# Fitting a nanobody to a bacterial cupin

This site on a bacterial cupin domain-containing protein poses a mixed chemical problem. A hydrophobic patch of leucine, valine, proline and other residues lies beside loops carrying both acidic and basic side chains. A binder has to cover the nonpolar surface while accommodating the charges around it.

Target sequence: MSERDVFPDFIRALPMVDSPLASLRGWMLQTGQALAMFYEIPDGVDVPEHAHGAQWGVVLEGSIDFTIGGETRTYGRGDAYFVPDDVAHSAVIHPGYVGIDVFADADRYRPREED

Starting nanobody (VHH): QVQLVESGGGLVQAGGSLRLSCAVSGRTSIIRAYGWFRQAPGKEREFVAGIDWNGGSTYVADSAKGRFTISRDNAKNSVYLQMDSLKPEDTALYYCAASKYTISFFVSVESAYNYWGQGTQVTVSS

Computed backbone of the complex, before any changes:
Amino acid sequence: MSERDVFPDFIRALPMVDSPLASLRGWMLQTGQALAMFYEIPDGVDVPEHAHGAQWGVVLEGSIDFTIGGETRTYGRGDAYFVPDDVAHSAVIHPGYVGIDVFADADRYRPREED
Amino acid sequence: QVQLVESGGGLVQAGGSLRLSCAVSGRTSIIRAYGWFRQAPGKEREFVAGIDWNGGSTYVADSAKGRFTISRDNAKNSVYLQMDSLKPEDTALYYCAASKYTISFFVSVESAYNYWGQGTQVTVSS
């Protein structure tokens, strides 16, 4: 497990989000109902406070400090987090984070377009 | 090509309000986020507020929280920054920016923005 990628090849074959950070990888499974993102964020990132439709996620490696509705918690491997619809939240995503986020807004992200 | 033209800057007294506008033209279908940045003399350019394209999420820097509001009007291809309770330290050149990247994580990251306007000056007198 520790010597192999967390995500198997069929996940890594999904469409990728276009990212300004070369090290950030996000694979996208979009349906008409929801969007699942499979993230590798080896350098971490700070996410400013914002709100959107509900979001659920789980940390697979590393950790994230998530502030949800003004309350901050640290989530590590195996922990799940839930951001209710329209609740303000921010995050400190620490280096080495691998995780899955599911968004109720099915078109929250879009893959790179070549137009 | 995407072009951004800011307007609405000017001189205002402390405690006053201004509304900045950003007219967006060209191949706007590739844009996934908009942001406002500002640069005061002798300082680095800093994030002020941002809005992602889908879902309507908005982001505001701590220094502007509760005072500034970003919004968009897709029918007019325009982005706005409403600035209330202005302070002398808000004096800066304000830039509209647009990003083709769909990751809202990076709405505050200057290097994530591919297209920039020329800026509009806001001066707040005490």
């Amino acid at each position: 497990m520790s010597e192999r990628d967390v995500f198997p090849d069929f996940i890594r074959a999904l469409p990728m989000v276009d990212s300004p950070l070369a090290s950030l990888r996000g694979w996208m499974l979009q349906t008409g109902q929801a969007l699942a993102m499979f993230y590798e964020i080896p350098d971490g990132v700070d996410v400013p406070e914002h709100a959107h439709g509900a979001q659920w996620g789980v940390v697979l490696e590393g950790s994230i400090d998530f502030t949800i509705g003004g309350e901050t918690r640290t989530y590590g491997r195996g922990d799940a987090y839930f951001v209710p619809d329209d609740v303000a939240h921010s995050a400190v995503i620490h280096p080495g984070y691998v995780g899955i986020d599911v968004f109720a807004d099915a078109d929250r992200y879009r893959p790179r377009e070549e137009d | 090509q995407v072009q951004l033209v800011e307007s609405g800057g000017g001189l205002v007294q402390a405690g006053g309000s201004l509304r900045l506008s950003c007219a967006v033209s060209g191949r706007t279908s590739i844009i996934r986020a908009y942001g406002w940045f500002r640069q005061a003399p002798g300082k680095e350019r800093e994030f002020v507020a941002g809005i992602d394209w889908n879902g309507g999420s908005t982001y505001v820097a701590d220094s502007a929280k509760g005072r500034f509001t970003i919004s968009r009007d897709n029918a007019k291809n325009s982005v706005y920054l409403q600035m209330d309770s202005l302070k002398p330290e808000d004096t800066a050149l304000y830039y509209c920016a647009a990003s083709k990247y769909t990751i809202s994580f990076f709405v505050s990251v200057e290097s994530a923005y591919n297209y920039w306007g020329q800026g509009t000056q806001v001066t707040v007198s005490s």

The structures and binding effects here are model predictions, so experiments might show something different. Numbering runs sequentially along each chain and follows no antibody scheme. Each variant is built on the baseline, meaning the best design so far, and is compared with it.

## F106L and A112P

Both swaps are in CDR3, where F106 rests against the target's P20, L21, L24 and V45, and A112 touches the same proline. What the pair is predicted to produce is weaker binding, so the baseline stands.

No reliable bound arrangement emerges. Leucine may cover too little of the patch, or proline may distort the loop.

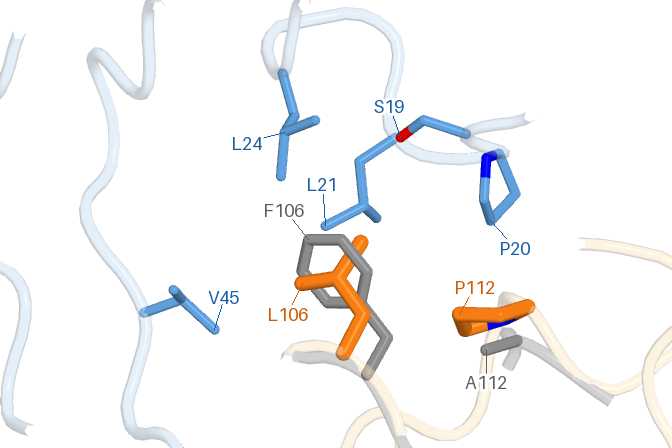
F106L and A112P near target P20, L21 and L24, with old side chains in gray, new ones in orange and target residues in blue. Each close-up shows one of several predicted models, with close polar atoms joined by dashes; a bond that most other predictions lack is treated as absent in the text.

## Y59L

Y59, in CDR2, lies against the target's H50 and hydrogen-bonds to its R108. The Y59L variant is predicted to leave the nanobody less able to bind, and is dropped.

Its placement on the target is uncertain. Leucine has neither the ring nor the hydroxyl, so both interactions plausibly suffer.

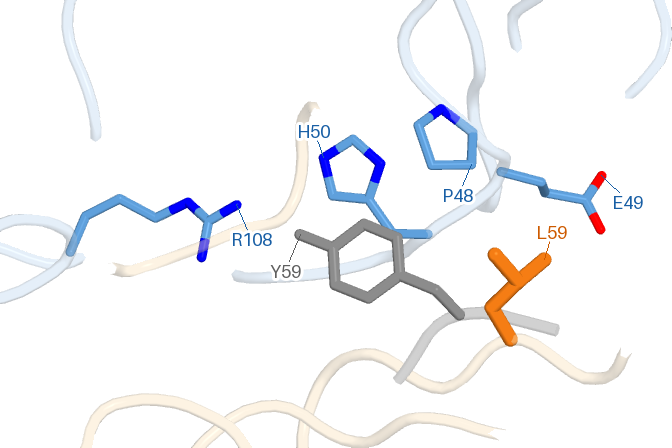
Y59L beside target P48, E49, H50 and R108.

## S104I and F105P

In CDR3, S104 hydrogen-bonds to target R108 and Y109, while F105 nestles among target L24, Y39, I41, V45, V47 and I93. Predicted affinity for this variant goes down, and neither swap is kept.

The new contacts cannot be assigned. Proline probably fills the hydrophobic patch poorly, though the branched isoleucine next door may also interfere.

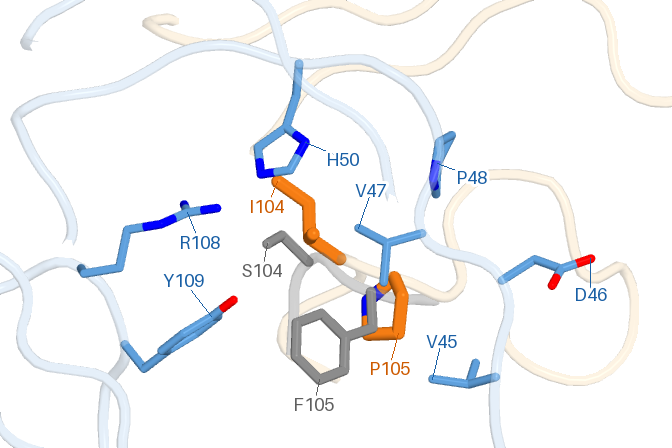
S104I and F105P with target V45, V47, R108 and Y109.

## D52E and S104N

D52 in CDR2 only grazes target R108, whereas S104 in CDR3 hydrogen-bonds to that arginine and to target Y109. The variant's modelled affinity sinks below the baseline, which stays in place.

There is no dependable structure to inspect. Both swaps preserve polarity but lengthen the side chain, hinting that space here is limited.

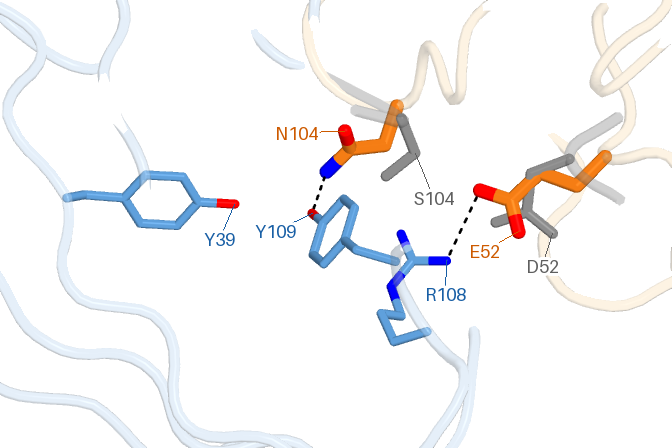
D52E and S104N with target Y39, R108 and Y109.

## R32K, N54S and F105G

R32 in CDR1 sits against the like-charged target R110 and forms a salt bridge with target E113. N54 in CDR2 brushes target D107 and R108, and F105 occupies the hydrophobic patch. What these swaps do to predicted binding is weaken it, so they are discarded.

The complex is too uncertain to interpret. Losing the whole side chain at 105 is a likely cost, but its effect is not isolated.

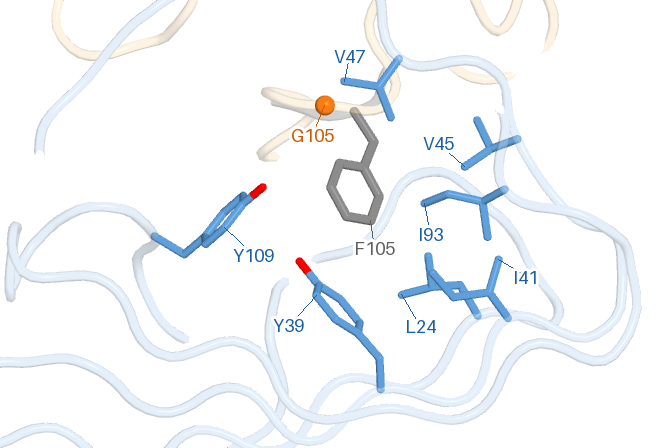
F105G among target L24, Y39, I41, V45, V47 and I93.

## D52M, Y59F and T102F

In CDR2, D52 skims target R108, while Y59 hydrogen-bonds to it and leans on target H50. T102 in CDR3 touches target Y109 and hydrogen-bonds to the backbone of target R110. Together the swaps produce weaker computed binding, and the baseline holds.

No clear binding geometry is found. All three remove polar groups, which may suit this charged edge of the site poorly.

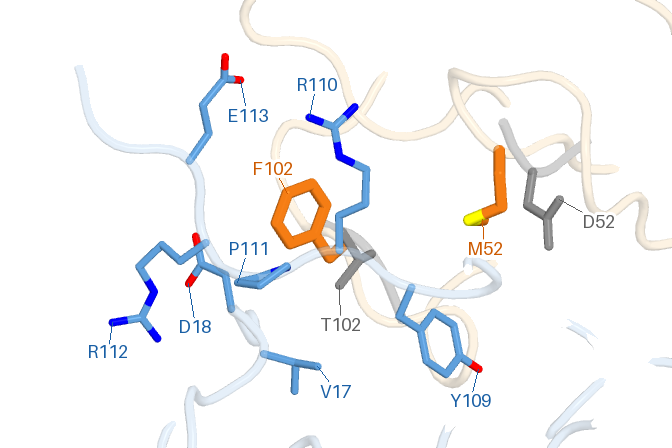
D52M and T102F with target D18, Y109 and R110.

## K100R, T102S and S104T

These are conservative CDR3 swaps. K100 hardly reaches target D18, while T102 and S104 make hydrogen bonds along the target's R108–R110 stretch. The variant is expected to leave the nanobody about as able to bind as before, and is not adopted.

R100 gains a salt bridge to target D18, but S102 keeps only glancing contacts. T104 retains the bond to target R108 and trades target Y109 for H50. Gains and losses may cancel.

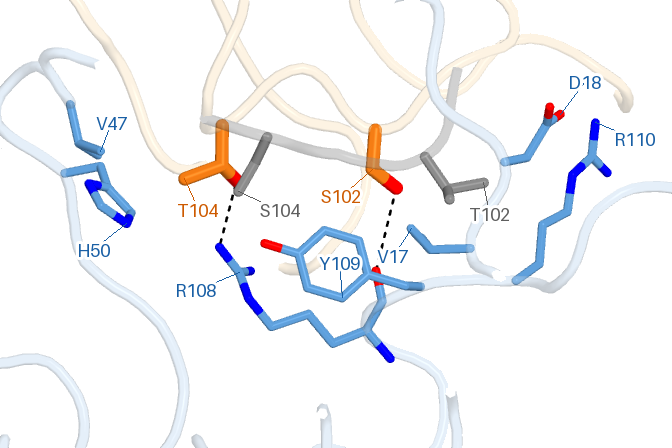
T102S and S104T with target H50, R108, Y109 and R110.

## T102S and F105I

T102 contacts target Y109 and the R110 backbone, and F105 spreads across the hydrophobic patch as far as target I41 and I93. Predicted affinity goes up, making this variant the baseline.

I105 touches a smaller area, target Y39, V45 and V47, and S102 only brushes the target. The framework, however, gains contacts: binder F47 meets target P48, binder V60 forms a backbone-to-backbone hydrogen bond with target E49, and binder K65 settles against that glutamate. A more compact hydrophobic residue at 105 may let the nanobody sit closer, although T102S could contribute.

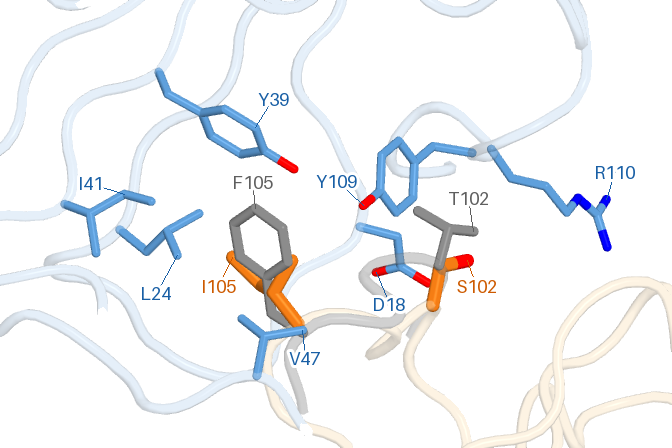
T102S and F105I with target D18, Y39, V47 and R110.

## R32E and F106W

R32 still presses against the positively charged target R110, and F106 covers target P20, L21, L24 and V45. The variant's computed affinity rises above the baseline, and both swaps are carried forward.

E32 forms a salt bridge with target R110. W106 gives up target V45 but adds S19 and Y109, and the binder's V109 now reaches target L21. Turning repulsion into attraction and supplying a broader ring are both plausible benefits, which this variant cannot separate.

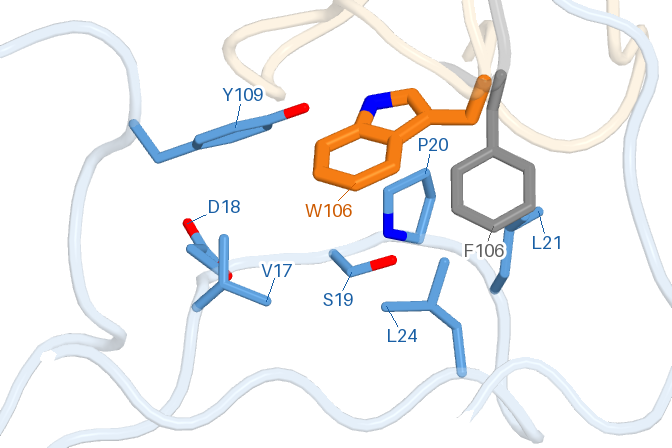
F106W against target S19, P20, L21, L24 and Y109.

## Y59E

This swap puts an acid in place of the CDR2 tyrosine that contacts target H50 and hydrogen-bonds to target R108. What Y59E does to modelled binding is weaken it greatly, and it is rejected.

No trustworthy complex results. Although glutamate could in principle pair with the arginine, charge apparently cannot substitute for the ring's packing and the hydroxyl's placement.

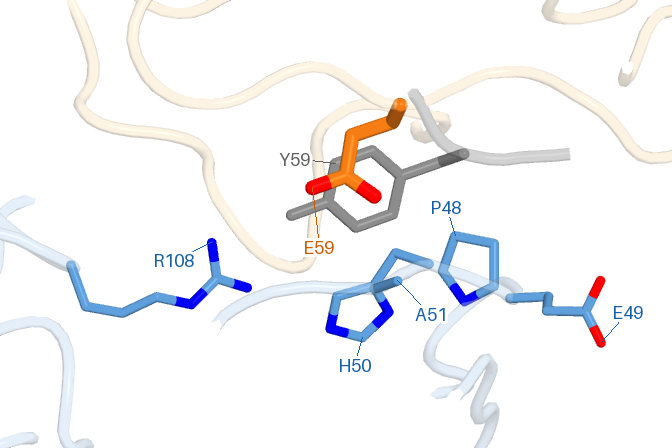
Y59E near target E49, H50 and R108.

## Y59F, S104M and W106H

Y59 and S104 both hydrogen-bond to target R108, and S104 also bonds to target Y109. W106 spans target S19, P20, L21, L24 and Y109. The three swaps are predicted to produce weaker binding, leaving the baseline unchanged.

F59 lies against target P48 and H50, and M104 against target Y109, but their hydrogen bonds are gone. H106 covers only target P20 and L21, and binder V109 loses that leucine. Binder I103 picks up target V17 and Y39, seemingly too little to compensate.

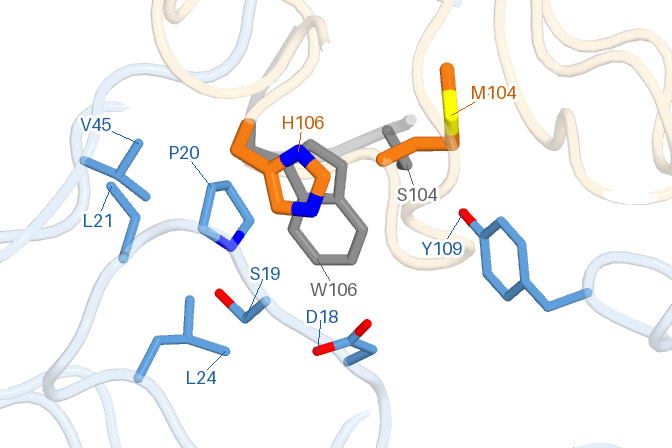
S104M and W106H with target P20, L21, L24 and Y109.

## S104G

This swap removes the CDR3 serine side chain that hydrogen-bonds to target R108 and Y109 and rests against the latter. The S104G variant is predicted to leave the nanobody far better able to bind, and becomes the baseline.

G104 scarcely contacts target Y109. Binder Y59 gains target P48, while W106 loses target L24. These contacts do not explain so large a gain. Glycine may relieve crowding or allow a backbone shape that other residues resist, consistent with no variant carrying a larger residue here having improved.

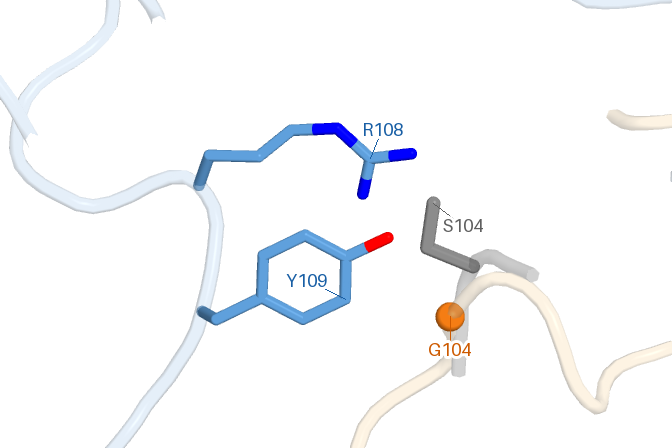
S104G beside target R108 and Y109.

## G55S, I105F and W106Y

G55 in CDR2 has no stable target contact. I105 now sits among target L24, Y39, V45 and V47, with a backbone hydrogen bond to target Y109. W106 covers target V17, S19, P20, L21 and Y109. Predicted affinity goes down sharply, and none of the swaps is kept.

S55 grazes target R108. F105 regains target I41 and I93 but lacks the backbone bond. Y106 hydrogen-bonds to target S19 and touches L24 while losing V17 and Y109, and binder V109 leaves target L21. The loop may be seated less well once both positions release target Y109.

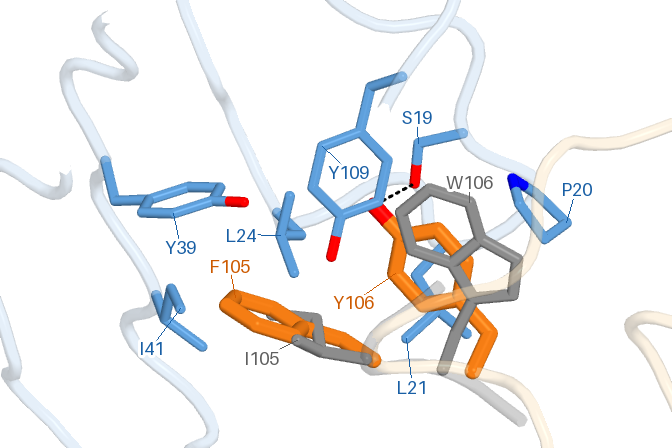
I105F and W106Y with target S19, L24, Y39, I41 and Y109.

## Y59T and G104W

Y59 contacts target P48, H50 and R108, while G104 lies just within reach of target Y109. This variant's expected affinity sinks far below the baseline, so it is set aside.

Its bound position is unresolved. Threonine probably cannot span the tyrosine's contacts, and tryptophan adds bulk where glycine was favored. Either could account for the loss.

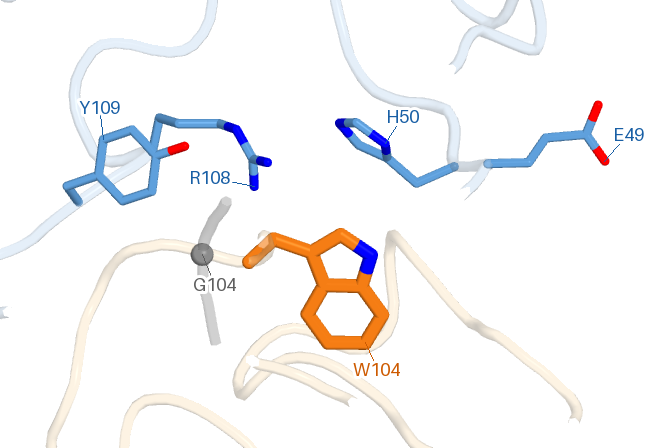
G104W with target E49, H50, R108 and Y109.

## S57W, S102T and I103V

S57 in CDR2, which initially hydrogen-bonded to the target, has no lasting contact in this baseline. In CDR3, S102 brushes target R110, and I103 brushes target R108 and Y109. What the swaps do to predicted binding is strengthen it, and all three enter the baseline.

W57 lies against target D107 and R108, while T102 makes no persistent contact and V103 remains marginal. An indole ring is a good partner for arginine's flat, charged group, so W57 is a plausible contributor, though it is never tested alone.

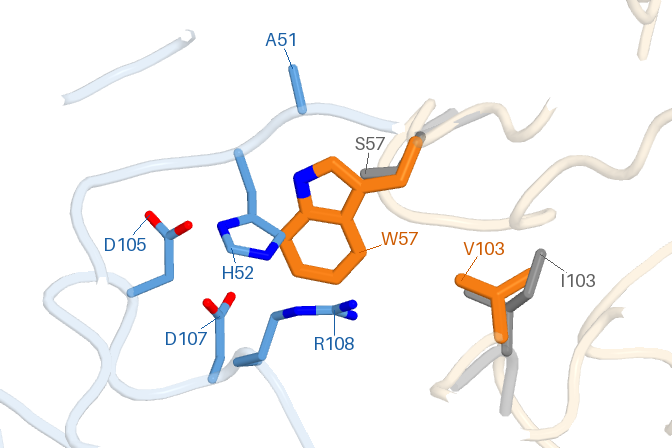
S57W and I103V with target H52, D107 and R108.

## W106F and V109R

In CDR3, W106 bridges the target's V17–L21 loop and its Y109, and binder V109 touches target L21. What this pair produces is much weaker modelled binding, so the baseline is retained.

F106 reaches only target P20, L21 and L24. R109 trades the leucine contact for a hydrogen bond to the backbone of target G44, and binder Y59 loses target P48. Binder D52 gains a salt bridge to target R108, and E32 lies more snugly on target R110, but these apparently cannot offset the lost nonpolar packing.

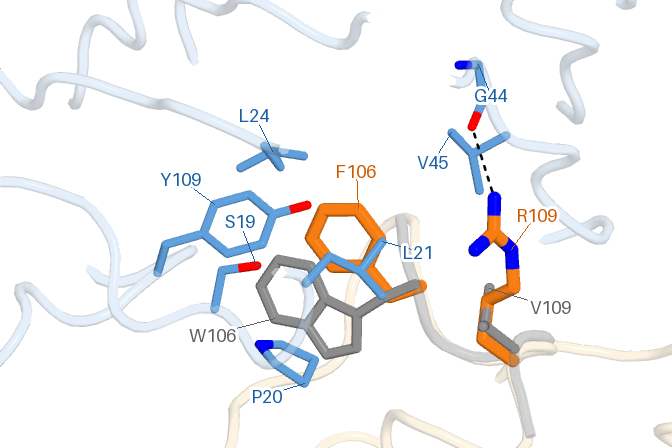
W106F and V109R with target P20, L21, L24 and G44.

## W106Y

Here the only residue replaced is the tryptophan touching target V17, S19, P20, L21 and Y109. The W106Y variant is expected to leave the nanobody less able to bind, and is not kept.

Y106 holds target P20 and L21 but shifts toward L24 and V45. Elsewhere, binder Y59, I105 and V109 lose target P48, Y39 and L21, respectively. This suggests that tryptophan's larger ring helps position the rest of the interface.

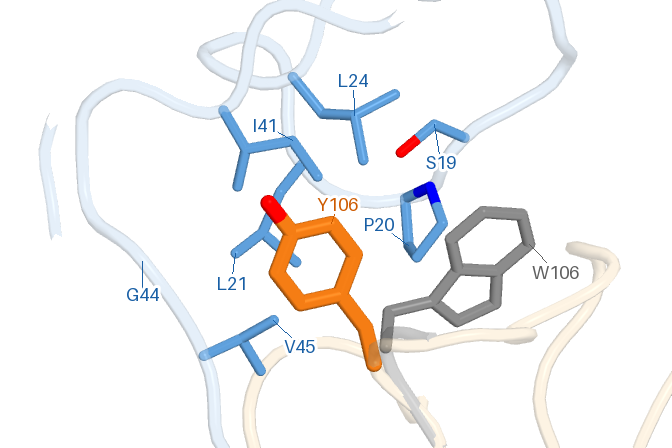
W106Y beside target P20, L21, L24 and V45.

## The resulting design: R32E, S57W, I103V, S104G, F105I and F106W

The best design overall is the baseline established by S57W, S102T and I103V, with position 102 back at its original threonine. It is predicted to bind far better than the starting nanobody, and its interface is modelled with confidence.

Final sequence: QVQLVESGGGLVQAGGSLRLSCAVSGRTSIIEAYGWFRQAPGKEREFVAGIDWNGGWTYVADSAKGRFTISRDNAKNSVYLQMDSLKPEDTALYYCAASKYTVGIWVSVESAYNYWGQGTQVTVSS

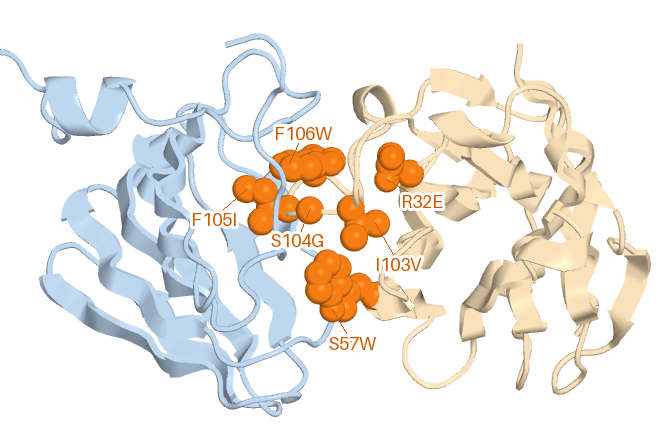
The final complex, with the target in pale blue, the binder in pale orange and side chains that differ from the start as orange spheres.

## What this target wants from a binder

The predictions favor a hydrophobic CDR3 with a particular shape: glycine at 104, a compact isoleucine at 105 against target L24, Y39, V45 and V47, and tryptophan at 106 reaching from the target's V17–L21 loop to its Y109. Binder Y101, V109 and A112 add cover around target P20 and L21.

At the charged rim, they favor tyrosine at 59, whose ring meets target P48 and H50 and which hydrogen-bonds to target R108. Glutamate at 32 facing target R110 and tryptophan at 57 over target D107 and R108 also fit, though each arrived with other swaps. Framework residues F47, V60 and K65 hold the target's P48 and E49.

The predictions argue against replacing Y59, shrinking W106 or adding bulk at 104. Proline or glycine at 105 and arginine at 109 also look unfavorable, on the evidence of combined swaps only. An extra hydrogen bond or salt bridge is not expected to pay for disturbing the fit of CDR3 on the hydrophobic patch.